# Antibody Fv mutants against a DUF971 domain-containing protein

The target was a DUF971 domain-containing protein from Chloroflexota.

Target sequence: MNNLTPAQKTPQNIEVDIRQREVRITWQDGVQHTFTFDDLRRICPCAVCNELRRSDDPLRILTPDQQVVNADLLPARPVEMVGNYGLQFFWQDGHNSGIYAFDYLRQMGDGQETG

Starting Fv, numbered sequentially along each chain: VH: QVQLQESGPGLVKPSQTLSLTCSFSGFSLDILGVAVGWIRQPSGKGLEWLAHILYDDEKNYNPSLKSRLTISKDTSKNQVSLKITSVTAADTAVYFCARINTLFRVIQSWGQGTLVTVSS VL: DIQMTQSTSSLSASVGDRVTITCRASQSIGNNLNWYQQKPGKAVKLLIYWASNLQSGVPSRFSGSGSGTDYTLTISSLQQEDFATYFCQQSYTSVGTFGQGTKLEIK

Backbone model:
Amino acid sequence: MNNLTPAQKTPQNIEVDIRQREVRITWQDGVQHTFTFDDLRRICPCAVCNELRRSDDPLRILTPDQQVVNADLLPARPVEMVGNYGLQFFWQDGHNSGIYAFDYLRQMGDGQETG
Amino acid sequence: QVQLQESGPGLVKPSQTLSLTCSFSGFSLDILGVAVGWIRQPSGKGLEWLAHILYDDEKNYNPSLKSRLTISKDTSKNQVSLKITSVTAADTAVYFCARINTLFRVIQSWGQGTLVTVSS
Amino acid sequence: DIQMTQSTSSLSASVGDRVTITCRASQSIGNNLNWYQQKPGKAVKLLIYWASNLQSGVPSRFSGSGSGTDYTLTISSLQQEDFATYFCQQSYTSVGTFGQGTKLEIK
């Protein structure tokens, strides 16, 4: 599926900045990506969120103002590492089933450069 | 640039309280998972993790020393302090301040250390 | 409490040698193992994190391996600047513990 090298998808540092509401990842190849909490909430890889993105059900309509904005993390348990391969975020809306694998985060971060 | 500098008394008499201060720059303790902690090394010996304090004031102490240790922070001064009560000669060591990422689970930066000698 | 054992306290080797330093945990630590280098007069330096990942700026002659309870640090071709003491450290618990250190000396 992906052609990422180990160095491209292995983090060298991860910082979660609660005041700026962002996650900063430095990868072993030296690339650095910044993800806002809103970006992370929107790209959640769980089955429910993926189904919402892929749905062509004509009875299911989402408008831009129904999307999550100003996403924030639960204070008591905001984020955890899952093994050495990903992150799990615990959002205040109760959503917490998405595992953000590091290769996924690298791909999403690289995609931010296409704009 | 991350910098950590230890400040301590150099010489402390037995039974007194040892007080250490770490002054740091180049990062904030307001980042989730960032901690500042203390690690010591007696002369010619191994390393012993003493305590660390996180952004949300969570404190973690070495269980074997917990009754003698107090860690605290002053975020307005970018300082973390450690106190060790009732010191003996066994507390003679080089004391290091360290920046720790507890989410990433790595000690990322170390100060150069300060020697504390416990002697009459 | 997780005990980390480096069975060799001192190791002599020559420039160009392949050197292996071992570390054993008293229980499985799931690759939550880091290696540090200490030289006199210098700040302690992270070499390897998560058992096998090379820290930025560390020469490629350094490598880490292992899993479960048994871990190794390898220097493939020893250089003059590699004369130092090496510590393993488990990061499985919130207060990590260190091995006793292995001092690498040049013959």

All structures and binding outcomes here were computed predictions, not measurements.

## VL CDR2 and the VH CDR1 and CDR2 loops

The first mutant carried VL N53L, replacing an asparagine that grazed target Thr10 and Gln28. With this change, predicted affinity fell far below that of the starting Fv, which remained the template. The complex could not be modelled reliably, so no contacts explained the drop, though leucine may have suited these polar neighbours poorly.

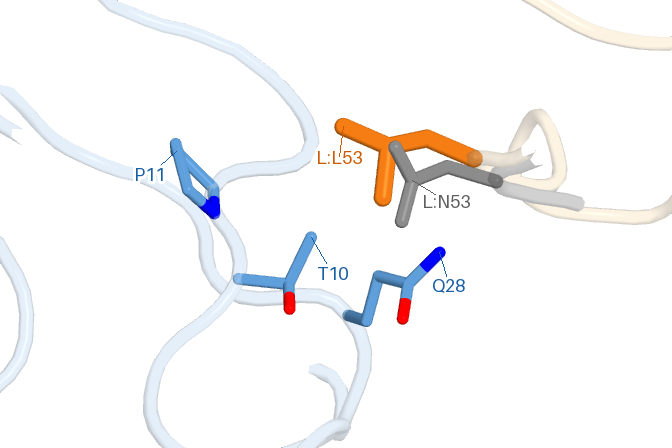
VL N53L laid onto the template's pose, with the old side chain gray, the new one orange, and target Thr10, Pro11 and Gln28 blue. Only one of the repeated predictions is pictured each time, with dashes for its possible hydrogen bonds; the description keeps to bonds found in a majority of the models.

VH Y55P came with VL N32D. VH Tyr55 had rested against target Ile18, while VL Asn32 just reached target Asn84. With both changes, the Fv was predicted to grip far worse, and neither was kept. No dependable pose emerged. Proline could have distorted its loop, or the added charge could have been unwelcome, but the two effects were not separated.

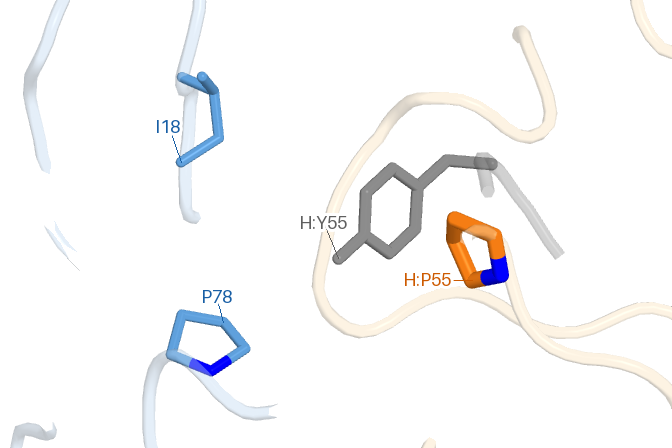
VH Y55P beside target Ile18 and Pro78.

VH L32F replaced a leucine that made a backbone-to-backbone hydrogen bond with target Val16 and lay against Val16, Ile18, Pro78 and Val79. The prediction read as a gain for binding, and this mutant became the template. Phenylalanine kept all those contacts except Ile18, and VH Tyr55 gained a hydrogen bond to the backbone of target Pro75. The ring may have seated the neighbouring loops better on this hydrophobic patch.

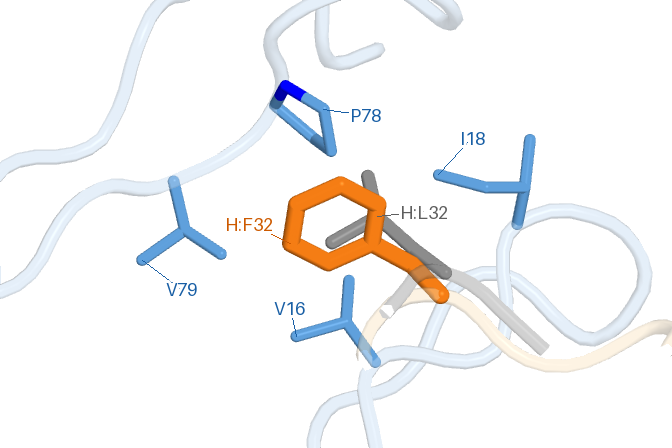
VH L32F among target Val16, Ile18, Pro78 and Val79.

VH I31Y was paired with VL G30Y. VH Ile31 had contacted target Glu15 and Asp17, and VL Gly30 had skimmed target Asn84. Against the target, the pair showed essentially no change in computed affinity and was not carried forward. VH Tyr31 additionally reached target Arg24, while VL Tyr30 found no lasting partner. Other VH contacts formed, but VL Tyr49 and VL Trp50 lost interactions with target Pro11, so gains and losses may have cancelled.

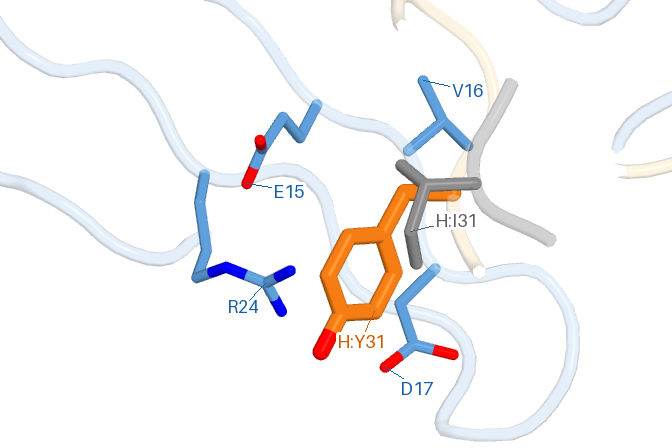
VH I31Y with target Glu15, Val16, Asp17 and Arg24.

VL W50I exchanged a tryptophan that spanned target Pro11, Met81, Asn84 and Phe102. The call on predicted binding was worse, and the template stood. Isoleucine only brushed Met81 and Asn84, and VH Phe104 traded contact with target Gln12 and Asn13 for Met81. In this template, the smaller side chain apparently could not replace the broad ring.

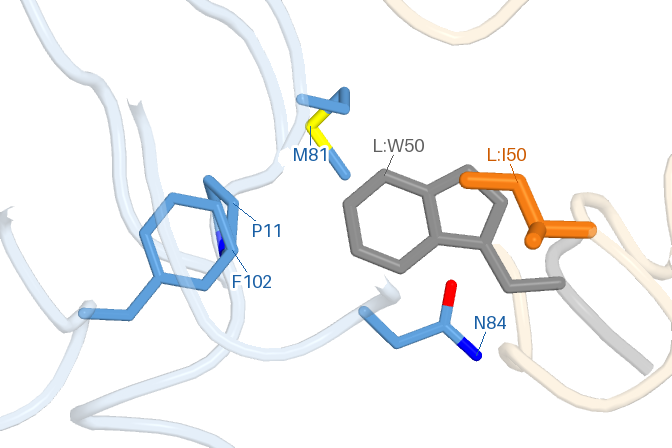
VL W50I facing target Pro11, Met81, Asn84 and Phe102.

## The CDR3 loops and the rim

VH F32I was combined with VH N101I. VH Phe32 had bonded to the backbone of target Val16 and touched Val16, Pro78 and Val79, while VH Asn101 hydrogen-bonded to target Asn13. The mutant was predicted to be a far worse binder than the template and was dropped. It had no trustworthy pose. Isoleucine's side chain could not have supplied the bond to Asn13, a plausible cause, though neither change was tested alone.

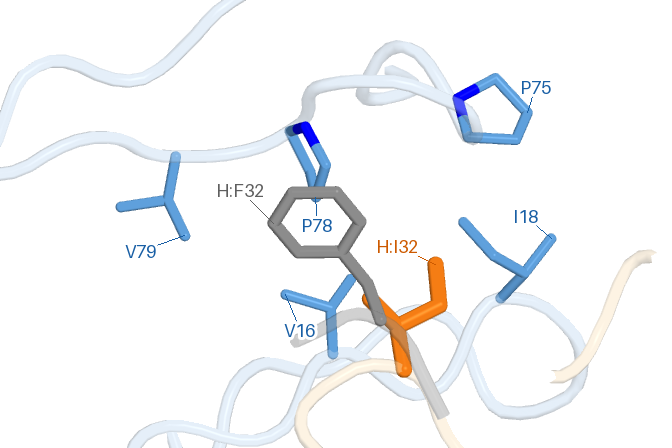
VH F32I with target Val16, Ile18, Pro75, Pro78 and Val79.

VL V95P altered a CDR3 valine with no stable hold on the target. When the Fv carried it, predicted affinity held steady, and the template was retained. Proline made no lasting contact either, suggesting that this position lay outside the binding surface.

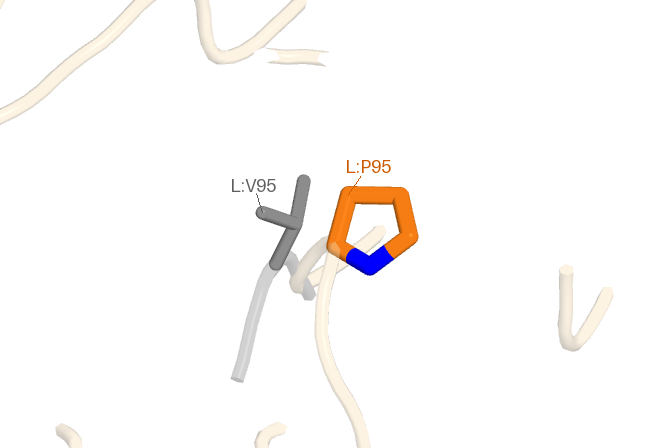
VL V95P, with no target residue near enough to draw.

VH Q108T shortened a glutamine that lightly touched target Gln12 and Asn13. With it, the Fv was expected to grip about the same, and the change was not adopted. Threonine lost steady contact, while VH Val34 met target Glu15 and VH Phe104 met target Met81. The glutamine had probably contributed little in this template.

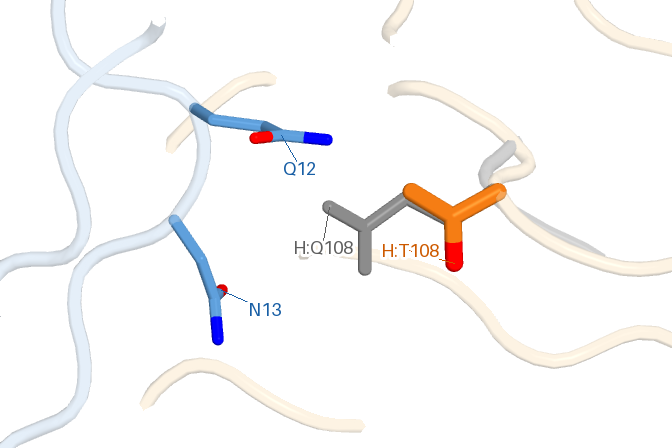
VH Q108T near target Gln12 and Asn13.

VH D56T removed a CDR2 charge that had no consistent partner on the target. As modelled, it was a non-event for binding, so the template stayed. Threonine grazed target Pro75 and Ala76; elsewhere, some VH packing was added and VL Tyr49 lost its hydrogen bond to target Gln28. A glancing contact at the rim was likely too light to matter.

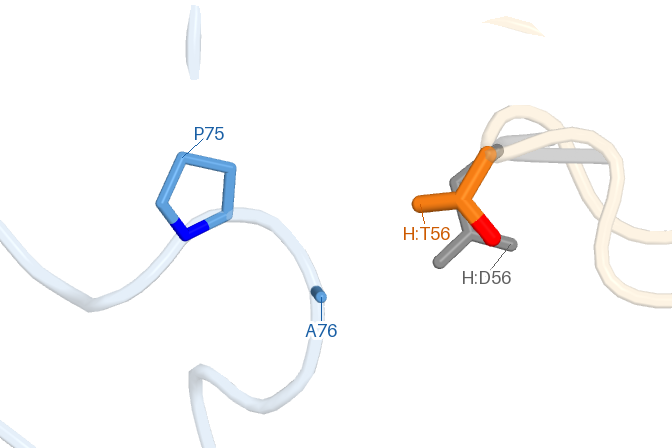
VH D56T near target Pro75 and Ala76.

VH I31W came with VL N53Q. VH Ile31 had lain against target Glu15 and Asp17, and VL Asn53 against target Thr10. The pair registered a loss in computed affinity and was set aside. Both new residues kept those contacts, and VL Gln53 added a hydrogen bond to target Gln28, but VL Trp50 lost target Phe102. The larger side chains may have disturbed the fit, although the contacts did not show which was responsible.

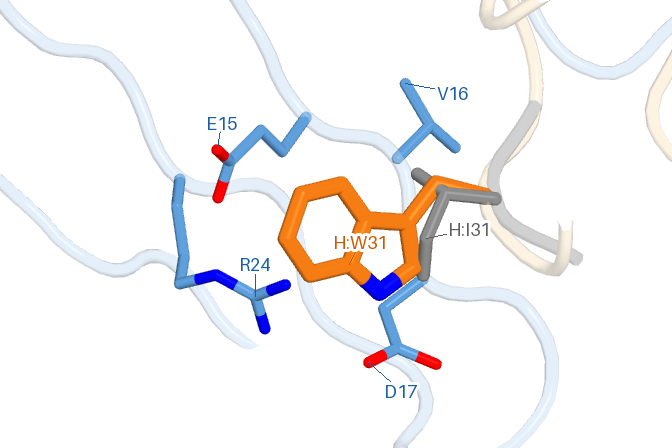
VH I31W with target Glu15, Val16, Asp17 and Arg24.

## VH CDR3 along the target strand

VH F104Y added a hydroxyl to a ring that lay along target Pro11, Gln12, Asn13 and Ile14. This mutant was a worse predicted binder than the template and was not kept. Tyrosine hydrogen-bonded to Asn13 and the Gln12 backbone, but it left Pro11, and VH Asn101 lost its own bond to target Asn13. The new polar group seemed to compete with an existing interaction while costing nonpolar contact.

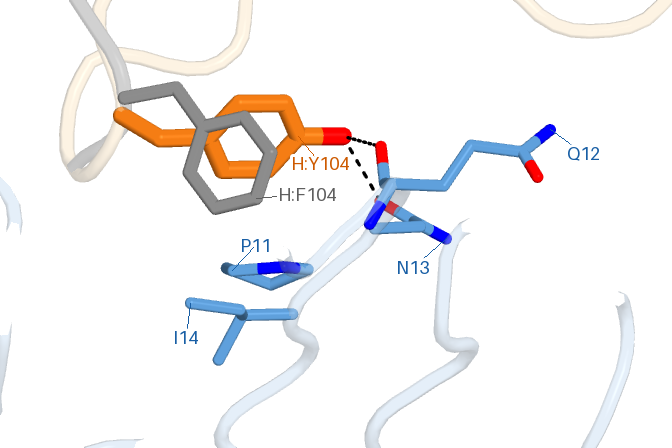
VH F104Y along target Pro11, Gln12, Asn13 and Ile14.

VH N101L and VH L103H were made together. VH Asn101 had bonded to target Asn13, and VH Leu103 had nestled among target Ile14, Val79, Glu80, Met81 and Leu87. With the pair in place, predicted affinity fell steeply, leaving the template unchanged. The Fv could not be placed with confidence. Removing a hydrogen-bonding amide or putting polar histidine into a mostly hydrophobic patch could each have been responsible.

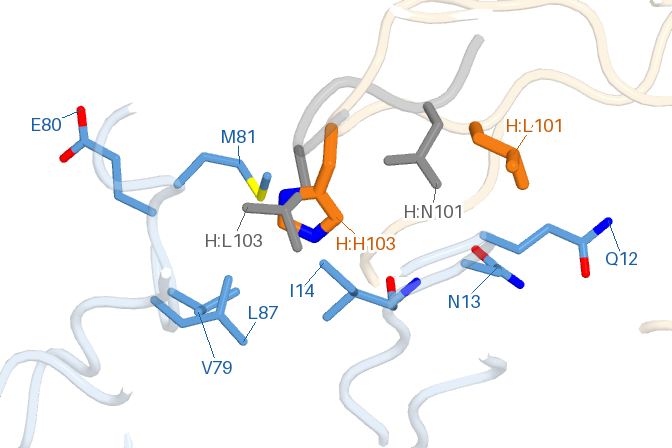
VH N101L and VH L103H with target residues including Asn13, Ile14, Val79, Met81 and Leu87.

VH F104L put a smaller, aliphatic residue in place of the ring covering target Pro11 through Ile14. With it, the Fv was predicted to grip better, and this became the template. Leucine kept the same partners. VH Val34 gained contact with target Glu15 and VH Gln108 bonded to the backbone of target Gln12, while VH Leu103 released target Glu80. Set beside the tyrosine result, this suggested that a compact nonpolar side chain let the loop settle better against the strand.

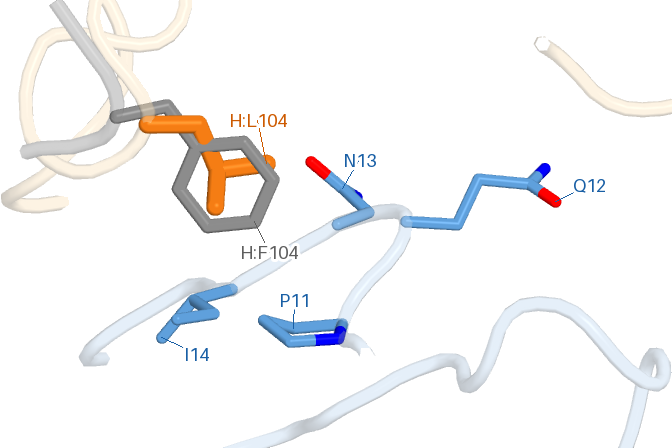
VH F104L along target Pro11, Gln12, Asn13 and Ile14.

## Charged VH contacts

VH D30S and VH R99G replaced residues that formed salt bridges with target Arg19 and Glu15, respectively. The prediction amounted to a loss for binding, and the pair was dropped. Neither new residue held the target, and packing against target Gln12, Glu15 and Ile18 was lost elsewhere. Charge pairing probably mattered, though neither bridge was tested alone and glycine may also have loosened VH CDR3.

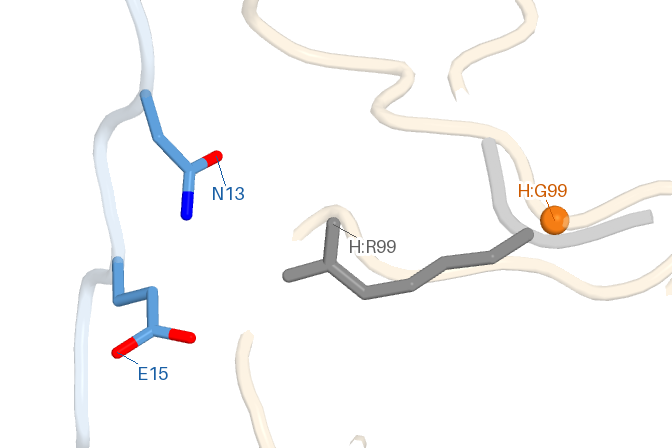
VH R99G near target Asn13 and Glu15.

## The VL loops and VH CDR1

VL W50T was paired with VL S56N. VL Trp50 had covered target Pro11, Met81 and Asn84, while VL Ser56 just reached target Gln12. Computed affinity for the target showed no real change, and the template stayed. VL Thr50 only skimmed target Asn84, but VL Asn56 settled against target Gln12. That contact may have compensated, or the tryptophan may have mattered less here, having already lost target Phe102. Threonine might also have been better tolerated than isoleucine.

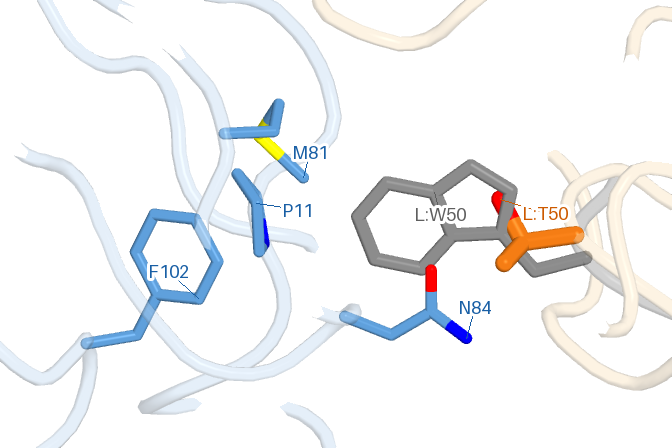
VL W50T facing target Pro11, Met81, Asn84 and Phe102.

VH F32L came with VL S91G. VH Phe32 had bonded to the backbone of target Val16 and touched Val16 and Pro78; VL Ser91 had no persistent target contact. The mutant was a better predicted binder than the template, and both changes were kept. VH Leu32 preserved those contacts and regained target Val79, and VL Asn32 formed a hydrogen bond to target Asn84, although some VH contacts lapsed, including the bond to target Pro75. Since phenylalanine had earlier beaten leucine, glycine may have helped by letting the VL loops adjust, or the preference may have shifted after VH F104L. Neither change could be credited alone.

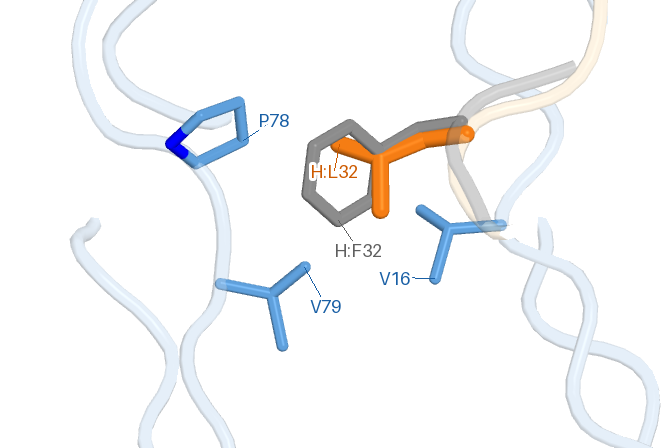
VH F32L among target Val16, Pro78 and Val79.

## The whole interface

That mutant was the best overall, with far better predicted binding than the starting Fv, from which it differed only by VH F104L and VL S91G.

Final Fv: VH: QVQLQESGPGLVKPSQTLSLTCSFSGFSLDILGVAVGWIRQPSGKGLEWLAHILYDDEKNYNPSLKSRLTISKDTSKNQVSLKITSVTAADTAVYFCARINTLLRVIQSWGQGTLVTVSS VL: DIQMTQSTSSLSASVGDRVTITCRASQSIGNNLNWYQQKPGKAVKLLIYWASNLQSGVPSRFSGSGSGTDYTLTISSLQQEDFATYFCQQGYTSVGTFGQGTKLEIK

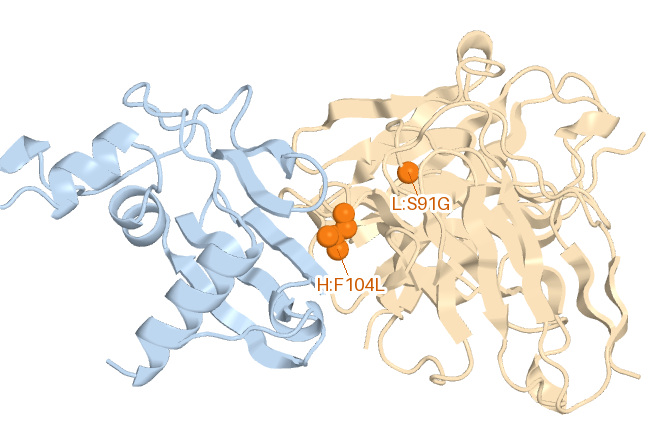
The final complex, with the target pale blue, the Fv pale orange, and the side chains that differ from the start as orange spheres.

The predictions favored an Fv that followed the target from Pro11 to Asp17 with a mix of nonpolar packing and hydrogen bonds. In VH CDR3, that meant Asn101 bonding to target Asn13 and the Ile14 backbone, hydrophobic VH Leu103 against target Ile14 and Met81, and leucine ahead of phenylalanine or tyrosine at VH 104. Leucine or phenylalanine at VH 32 covered target Val16 and Pro78. VH Asp30 and VH Arg99 were best left charged, although only the bridge to target Arg19 persisted in the final model.

On VL, the favored design kept a small polar Asn53 beside target Thr10, had glycine at VL 91, and laid VL Trp50 across target Pro11, Met81 and Asn84, though that ring was dispensable in one pairing. The changes at VH 56, VH 108 and VL 95 made little predicted difference. The predictions argued against VL N53L, VL W50I and VH F104Y individually. They also disfavored pairs that made VH 101 hydrophobic or removed both salt bridges, as well as VH Y55P with VL N32D and VH I31W with VL N53Q.